Substitutions in a minibinder for a bacterial CoA-binding domain-containing protein

Target: MLTDRINDFLNEKELAIVGLSTDKKAFSREIEKELLALEHRVYGINPKFTKDDNYFPSVADLPPQVKSVVIMTPKEQTMQAVQDALDKDLENFWIYQGSDTPEVLDLLKSRNKNFISGRCVLMYLPSVSGIHKFHSAIHNILRIDKNKA

Starting binder: SMSKEELKEALAKAVKDRSIKAMESILDILAEAIDAGESDMQDLWNEVYMEKKRVEKEKEEEAAQ

Here is the predicted structure of the unmutated complex.
Amino acid sequence: MLTDRINDFLNEKELAIVGLSTDKKAFSREIEKELLALEHRVYGINPKFTKDDNYFPSVADLPPQVKSVVIMTPKEQTMQAVQDALDKDLENFWIYQGSDTPEVLDLLKSRNKNFISGRCVLMYLPSVSGIHKFHSAIHNILRIDKNKA
Amino acid sequence: SMSKEELKEALAKAVKDRSIKAMESILDILAEAIDAGESDMQDLWNEVYMEKKRVEKEKEEEAAQ
């Protein structure tokens, strides 16, 4: 079920964002901020980054325990970004709606990878204002059978 | 159901009114449409979210004055 896959992805402690903008006011930086506020460890990937503790020019630089990635590349770059992540043995993929192509999704299916596509991760974060409903959500804020007033 | 153009007009009014509540309502409508398969609404959802953040920051700065 899509809700379960979303919750499983958001339970990952360490996440990479491929295609994180160098402009700190950009939309992808809001995603970074919200994930950090939810206590994720976030690694930003952009070829223009100088290697730092949390910012790398390539997924090849990621620590080996990082298995989960948000892809926010321009569509023409997404196939290469996904191939690089597969070569690094990443397992869990969130392909931003602006980044996906049928060919990329077919590749992930053929490799039996967990993936989410067609939507932005930001919409599903409990810290984002304007309540977004998760069916049967595991998040403590949105559990239906234990509503908080 | 509201069209994308109607939702853009609603955003313009919410921005003019500086209404966080109206923007949150627009975000909810867009999110439901996206979940139902209208993925072309994602760019507008992103725009409303960023406008809401901008107005929130303006109101914080005014309160800190």
């Amino acid at each position: 079920m899509l809700t379960d896959r979303i919750n499983d992805f958001l339970n990952e402690k360490e996440l990479a964002i491929v295609g994180l903008s160098t402009d700190k006011k950009a939309f992808s930086r809001e995603i970074e901020k919200e994930l950090l506020a939810l206590e994720h460890r976030v690694y930003g990937i952009n070829p223009k980054f100088t290697k730092d503790d949390n910012y790398f020019p390539s997924v090849a630089d990621l620590p080996p325990q990082v298995k989960s990635v948000v892809i926010m590349t321009p569509k023409e770059q997404t196939m290469q970004a996904v191939q690089d992540a597969l070569d690094k043995d990443l397992e869990n993929f969130w392909i931003y709606q602006g980044s996906d192509t049928p060919e990329v999704l077919d590749l992930l299916k053929s490799r039996n990878k967990n993936f989410i596509s067609g939507r932005c991760v930001l919409m599903y974060l409990p810290s984002v204002s304007g309540i977004h409903k998760f069916h049967s959500a595991i998040h403590n804020i949105l559990r239906i059978d234990k509503n908080k007033a | 159901s509201m069209s994308k153009e109607e939702l853009k007009e609603a955003l313009a009014k919410a921005v003019k009114d500086r209404s966080i509540k109206a923007m949150e309502s627009i975000l909810d409508i867009l999110a439901e449409a996206i979940d139902a398969g209208e993925s072309d609404m994602q760019d507008l959802w992103n725009e409303v979210y960023m406008e809401k953040k901008r107005v929130e920051k303006e109101k914080e700065e005014e309160a800190a004055q």

Every structure and binding outcome here comes from computation, and none has been measured.

The starting binder is the first template. Its Asp28, in helix 2, grazes target Gly130 and Ile131, while Trp45, in helix 3, rests against target Leu122, Met123 and Val128. Would p.Asp28Phe with p.Trp45Ile help or hurt the interaction?

Prediction: Hurt, badly. The variant has no reliable docked position. Isoleucine may cover the hydrophobic patch too poorly, though either substitution could be responsible.

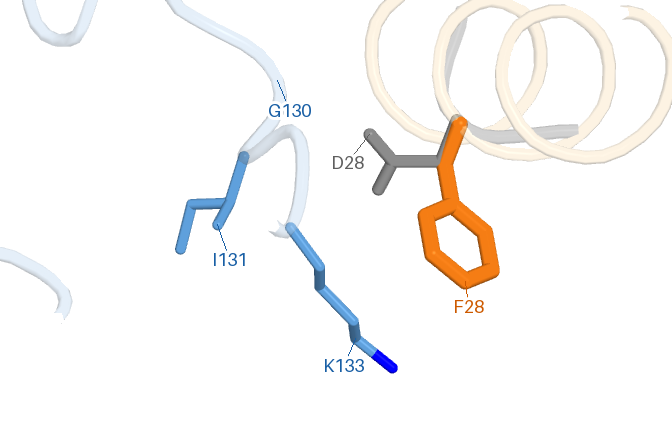
p.Asp28Phe overlaid on the template's pose near target Gly130, Ile131 and Lys133, with the old side chain gray, the new one orange and target residues blue. Throughout, dashed lines are the polar contacts of just the one model drawn; only those that persist from model to model count as bonds in the text.

Binder Gln42, in helix 3, lies against target Gln97 and Cys120 and hydrogen-bonds to the latter's backbone. Up, down or flat: how does binding respond to p.Gln42His with p.Asp28Glu, at the lightly touching aspartate?

Prediction: Down. The binder cannot be placed with confidence. Histidine might miss the backbone bond, but its effect is inseparable from the glutamate's.

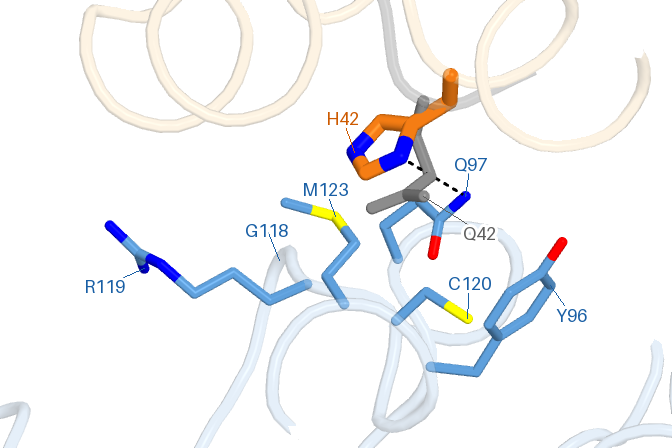
p.Gln42His near target Gln97, Arg119 and Cys120.

If we make p.Asp28Ile and p.Gln42Trp, replacing the same light contact and backbone bond, do we lose affinity?

Prediction: Yes, it falls steeply. No dependable complex emerges. Tryptophan could be too bulky here, although the isoleucine may contribute.

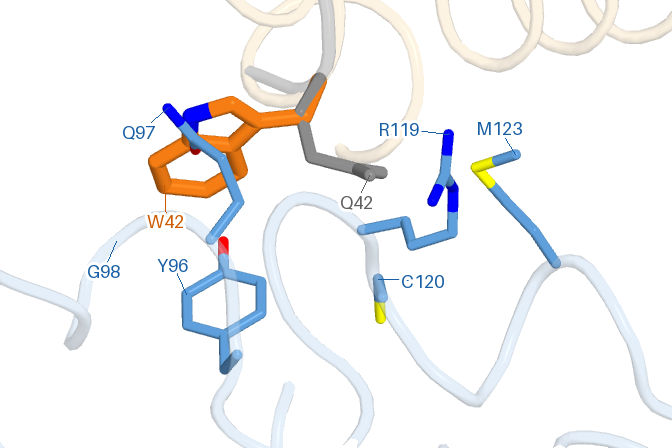
p.Gln42Trp overlaid on the template's pose near target Gln97, Arg119 and Cys120.

Next to Trp45 and its hydrophobic patch, binder Asn46 touches target Phe27 and hydrogen-bonds to target Tyr96. Would p.Trp45Tyr with p.Asn46Leu help or hurt?

Prediction: Hurt, severely. The binding geometry becomes uncertain. Leucine's side chain cannot hydrogen-bond, and tyrosine brings a hydroxyl to a greasy surface, so either could be costly.

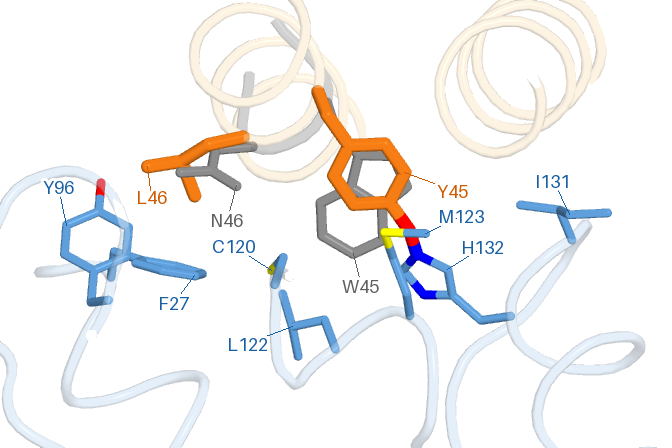
p.Trp45Tyr and p.Asn46Leu near target Phe27, Tyr96, Leu122 and Met123.

Binder Ser39, in helix 3, brushes target Gln97 and Gly118. Does p.Ser39Pro send binding up, down or leave it flat?

Prediction: Flat. Proline makes no lasting target contact, suggesting that the serine contributes little. The template stays.

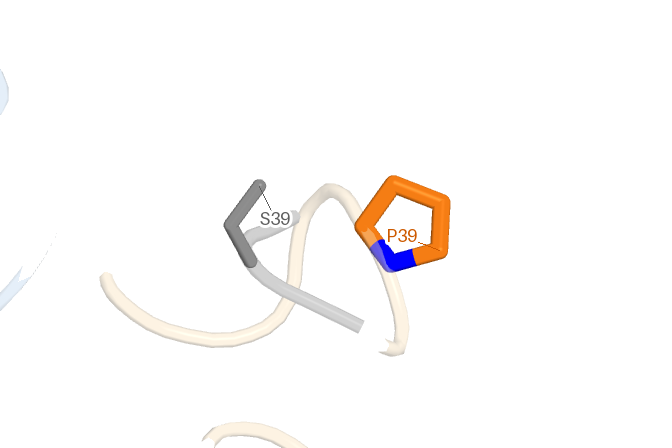
p.Ser39Pro, with the old binder overlaid on the new pose and no target residue near enough to draw.

If we make p.Asn46Gln, changing the binder's contact with target Phe27 and Tyr96, do we lose affinity?

Prediction: No, we gain it. Glutamine lies against both rings and hydrogen-bonds to target Tyr96 and Gln97, while binder Tyr49 gains contact with target Phe27. The extra methylene probably extends the amide's reach. This variant becomes the template.

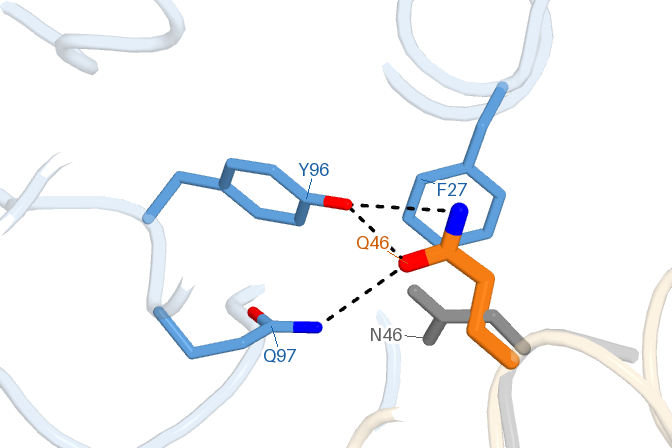
p.Asn46Gln near target Phe27, Tyr96 and Gln97.

In helix 2, binder Glu24 has no stable contact. Binder Asp35 forms a salt bridge and a backbone hydrogen bond with target Arg119, and hydrogen-bonds to target Tyr124 and His135. Would p.Glu24Ser with p.Asp35Glu help or hurt?

Prediction: Neither, really. Ser24 skims target Ser129. Glu35 loses target His135 but keeps the salt bridge and the Tyr124 bond, which may suffice. Neither substitution is kept.

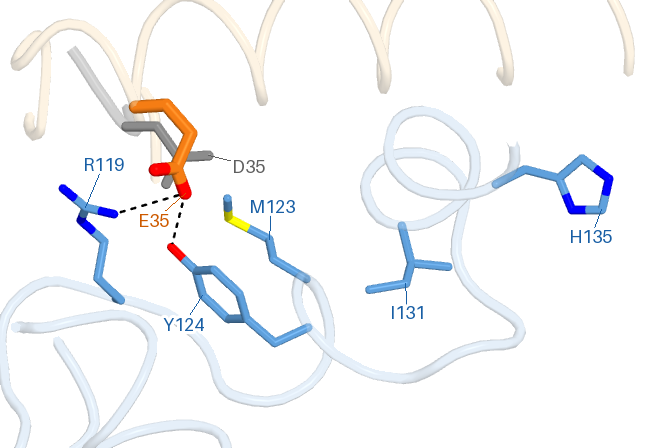
p.Asp35Glu near target Arg119, Tyr124 and His135.

Binder Gln42 now contacts target Gln97, Arg119 and Cys120, still bonding to the Cys120 backbone. Is binding up, down or flat with p.Gln42Phe?

Prediction: Down, sharply. The ring meets target Tyr96, Gln97 and Cys120 but cannot make the backbone bond, which apparently matters in this template.

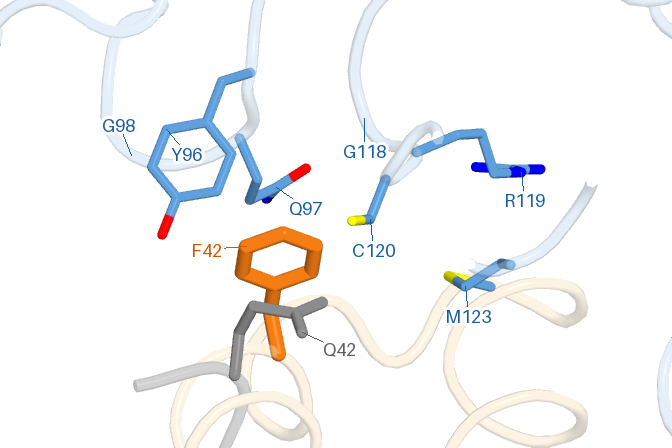
p.Gln42Phe near target Tyr96, Gln97 and Cys120.

Binder Asp35 pairs with target Arg119, and binder Trp45 covers target Leu122, Met123 and Val128. If we make p.Asp35Asn and p.Trp45Arg, do we lose affinity?

Prediction: Yes, a great deal. No trustworthy pose is found. Removing the acid and placing a charge on the hydrophobic patch are both plausible causes.

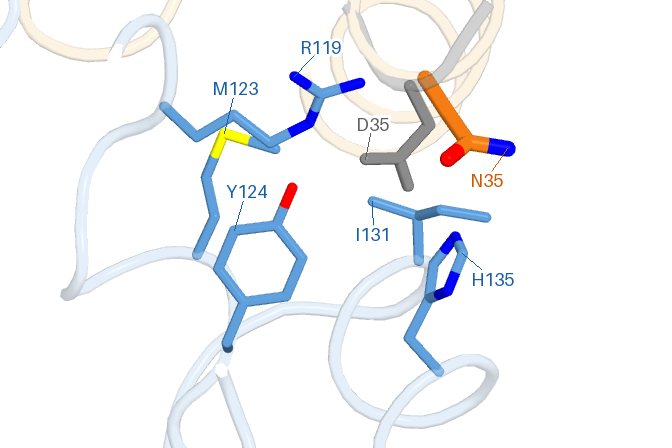
p.Asp35Asn overlaid on the template's pose near target Arg119, Tyr124 and His135.

In this template, binder Asp28 touches target Gly130 and bonds to the backbone of target Ile131, while binder Gln46 bonds to target Tyr96 and Gln97. Would p.Asp28Lys with p.Gln46Ile help or hurt?

Prediction: Hurt, greatly. Lys28 touches target Ile131 and Ile46 meets target Phe27 and Tyr96, but neither hydrogen-bonds. Binder Tyr49 also leaves target Phe27, and binder Gln42 stops resting on target Cys120 while gaining a bond to the Gly118 backbone. The bonds lost at positions 28 and 46 may explain the drop.

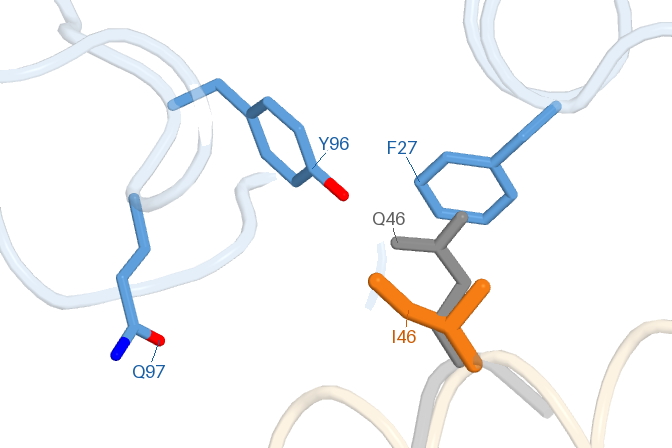
p.Gln46Ile near target Phe27, Tyr96 and Gln97.

In helix 2, binder Ala31 just reaches target Met123, and binder Ile34 sits against it. Up, down or flat for p.Ala31Val with p.Ile34His?

Prediction: Far down. The binder finds no convincing placement. Valine may crowd the methionine, or histidine may be too polar for it.

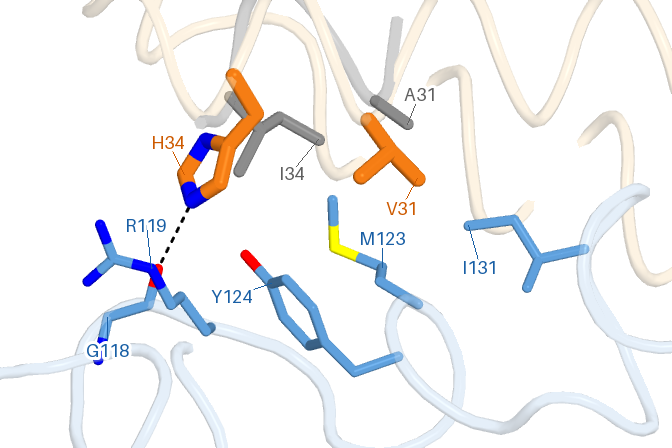
p.Ala31Val and p.Ile34His near target Arg119, Met123 and Tyr124.

Binder Asp35 engages target Arg119, Tyr124 and His135. If we make p.Asp35Glu alone, do we lose affinity?

Prediction: No, it is about the same. The salt bridge and Tyr124 bond persist, and binder Lys53 gains contact with target Glu30. Either acid seems to serve, and the template is unchanged.

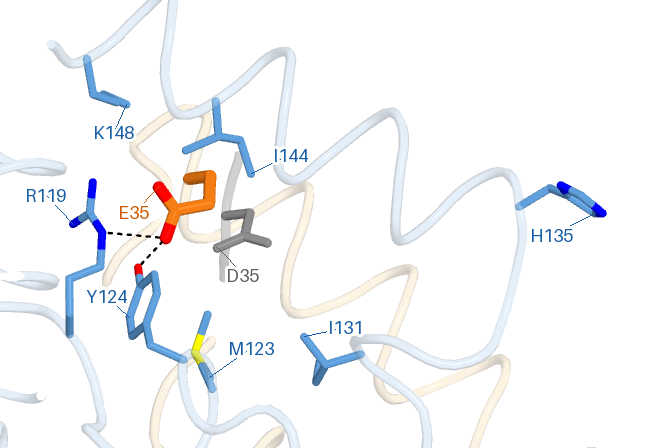
p.Asp35Glu near target Arg119, Tyr124 and His135.

Would it help or hurt to combine p.Asp35Glu, at that same polar site, with p.Trp45Phe, facing target Leu122, Met123 and Val128?

Prediction: Help. Phe45 meets target Cys120, Met123 and Ile131. Glu35 lies along target Met123 and Tyr124, bonding to the latter, without the salt bridge. Binder Ala31 settles against target Met123, and binder Gln42 shifts toward target Gly118 and Arg119. Since p.Asp35Glu alone is neutral, phenylalanine probably drives the gain, perhaps because a compact nonpolar ring seats better. Both enter the template.

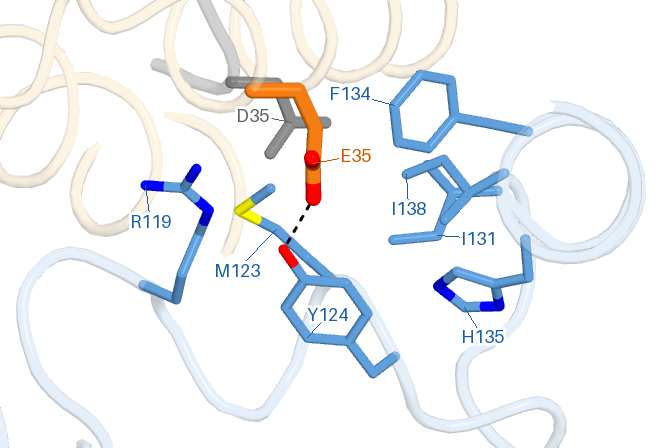
p.Asp35Glu near target Arg119, Met123 and Tyr124.

In helix 3, binder Asp43 grazes target Gln97, and binder Lys53 grazes target Glu30 and Glu34. Is binding up, down or flat with p.Asp43Phe and p.Lys53Tyr?

Prediction: Down, by a wide margin. The docking is unreliable. Such faint contacts hardly explain this, though losing a positive charge near the target's glutamates could matter.

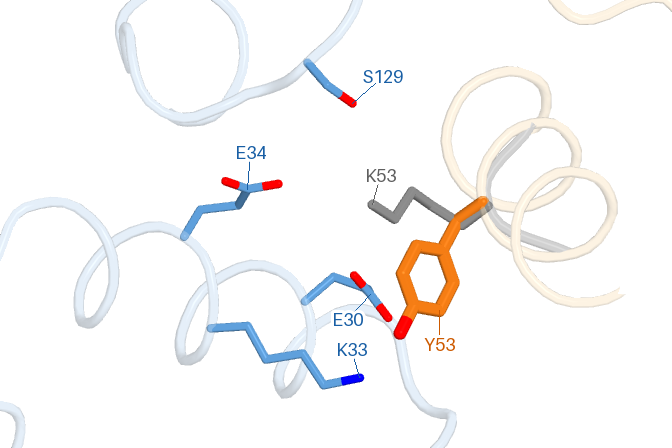
p.Lys53Tyr overlaid on the template's pose near target Glu30, Lys33 and Glu34.

Binder Glu56, farther along helix 3, makes no consistent target contact. If we make p.Glu56Leu, do we lose affinity?

Prediction: No, it holds roughly steady. Leucine finds no partner either, so the position seems to lie outside the interface. It is not carried forward.

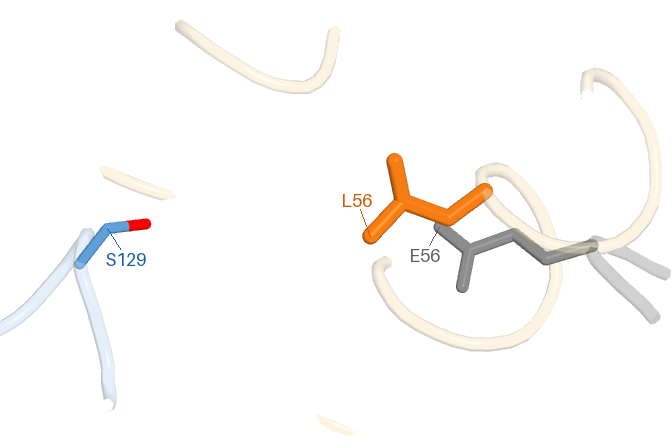
p.Glu56Leu near target Ser129.

In helix 2, binder Leu27 leans on target Ile131, while binder Glu35 touches target Met123 and bonds to target Tyr124. Would p.Leu27Ala with p.Glu35Arg help or hurt?

Prediction: Hurt, heavily. No credible pose remains. Alanine gives up hydrophobic surface, and arginine may repel target Arg119, but their effects cannot be separated.

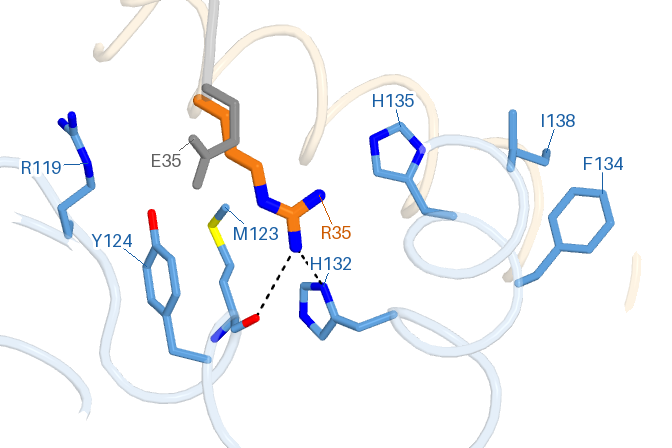
p.Glu35Arg near target Arg119, Met123 and Tyr124.

Binder Asp28 now only brushes target Ile131 and Phe134. Binder Gln42 contacts target Gln97, Gly118 and Arg119 and bonds to the backbone at Arg119 and Cys120. Up, down or flat for p.Asp28Lys with p.Gln42Phe?

Prediction: Up. The pose shifts, with Phe42 against target Gln97, Gly118 and Arg119, and Lys28 skimming target Val128 and Lys133. Binder Phe45 gains target Val128, while binder Glu24 and Gln46 cease resting on target Gly130 and Tyr96, respectively. Both substitutions appeared in unfavorable variants earlier, so their pairing, or the presence of Glu35 and Phe45, may permit a fit that offsets the lost bonds. Both join the template.

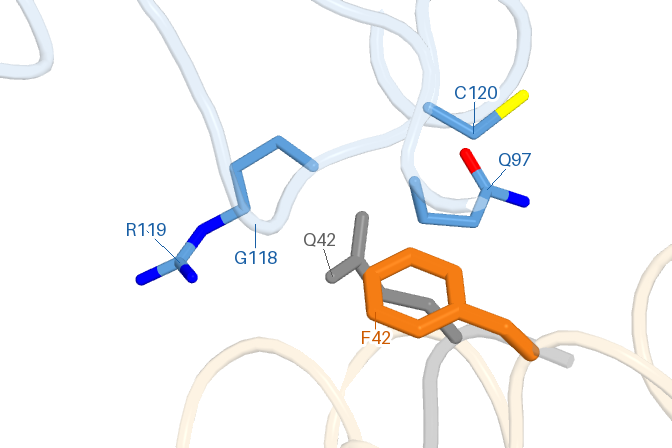
p.Gln42Phe near target Gln97, Gly118 and Arg119.

Binder Ile34 still rests against target Met123. If we make p.Ile34Ser, do we lose affinity?

Prediction: Yes, drastically. The complex can no longer be modelled confidently. A small polar side chain probably leaves the methionine poorly covered, consistent with the earlier His34 variant.

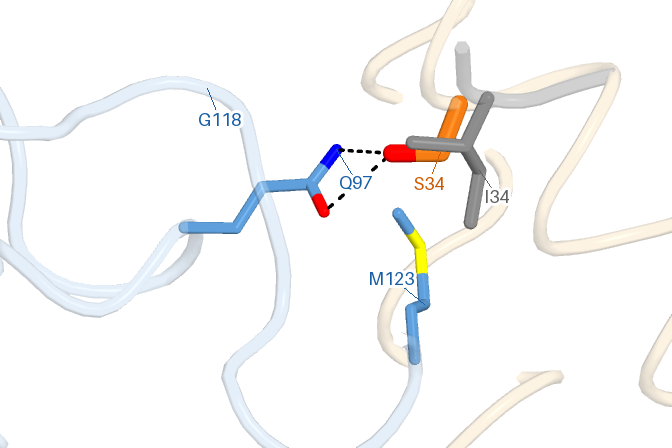
p.Ile34Ser near target Gln97, Gly118 and Met123.

The best design overall carries p.Asp28Lys, p.Asp35Glu, p.Gln42Phe, p.Trp45Phe and p.Asn46Gln. It has a confidently modelled interface and is predicted to bind far better than the start.

Final binder: SMSKEELKEALAKAVKDRSIKAMESILKILAEAIEAGESDMFDLFQEVYMEKKRVEKEKEEEAAQ

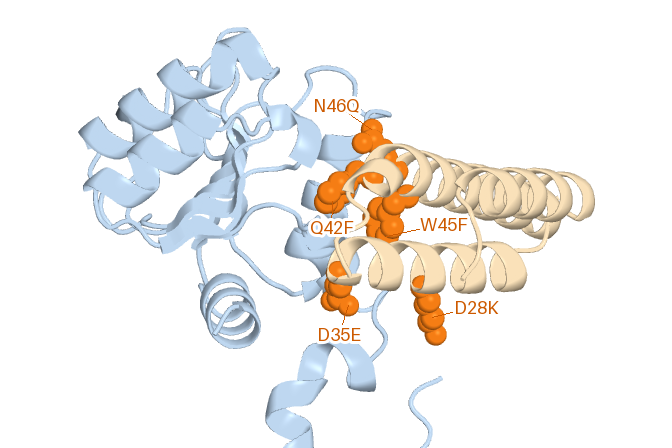
The final complex, with the target pale blue, the binder pale orange and side chains that differ from the start as orange spheres.

For this target, the predictions favor hydrophobic cover over its Leu122, Met123 and Val128, supplied by binder Leu27, Ala31, Ile34 and Phe45. They favor an acid at binder position 35, near target Arg119 and Tyr124, and glutamine at 46, bonding to target Tyr96. Position 42 depends on context: glutamine is preferred in the earlier template, and phenylalanine succeeds in company with Lys28, Glu35 and Phe45. Binder Tyr49 and Met50, never varied, cover target Phe27 and Glu30, with Tyr49 also bonding to target Glu34.

The clearest thing to avoid is a small polar residue at binder position 34. Variants that remove the acid at 35, put aliphatic residues at 46, or place isoleucine, tyrosine or arginine at 45 are also predicted to fare poorly, although each carries a second substitution that may share the blame.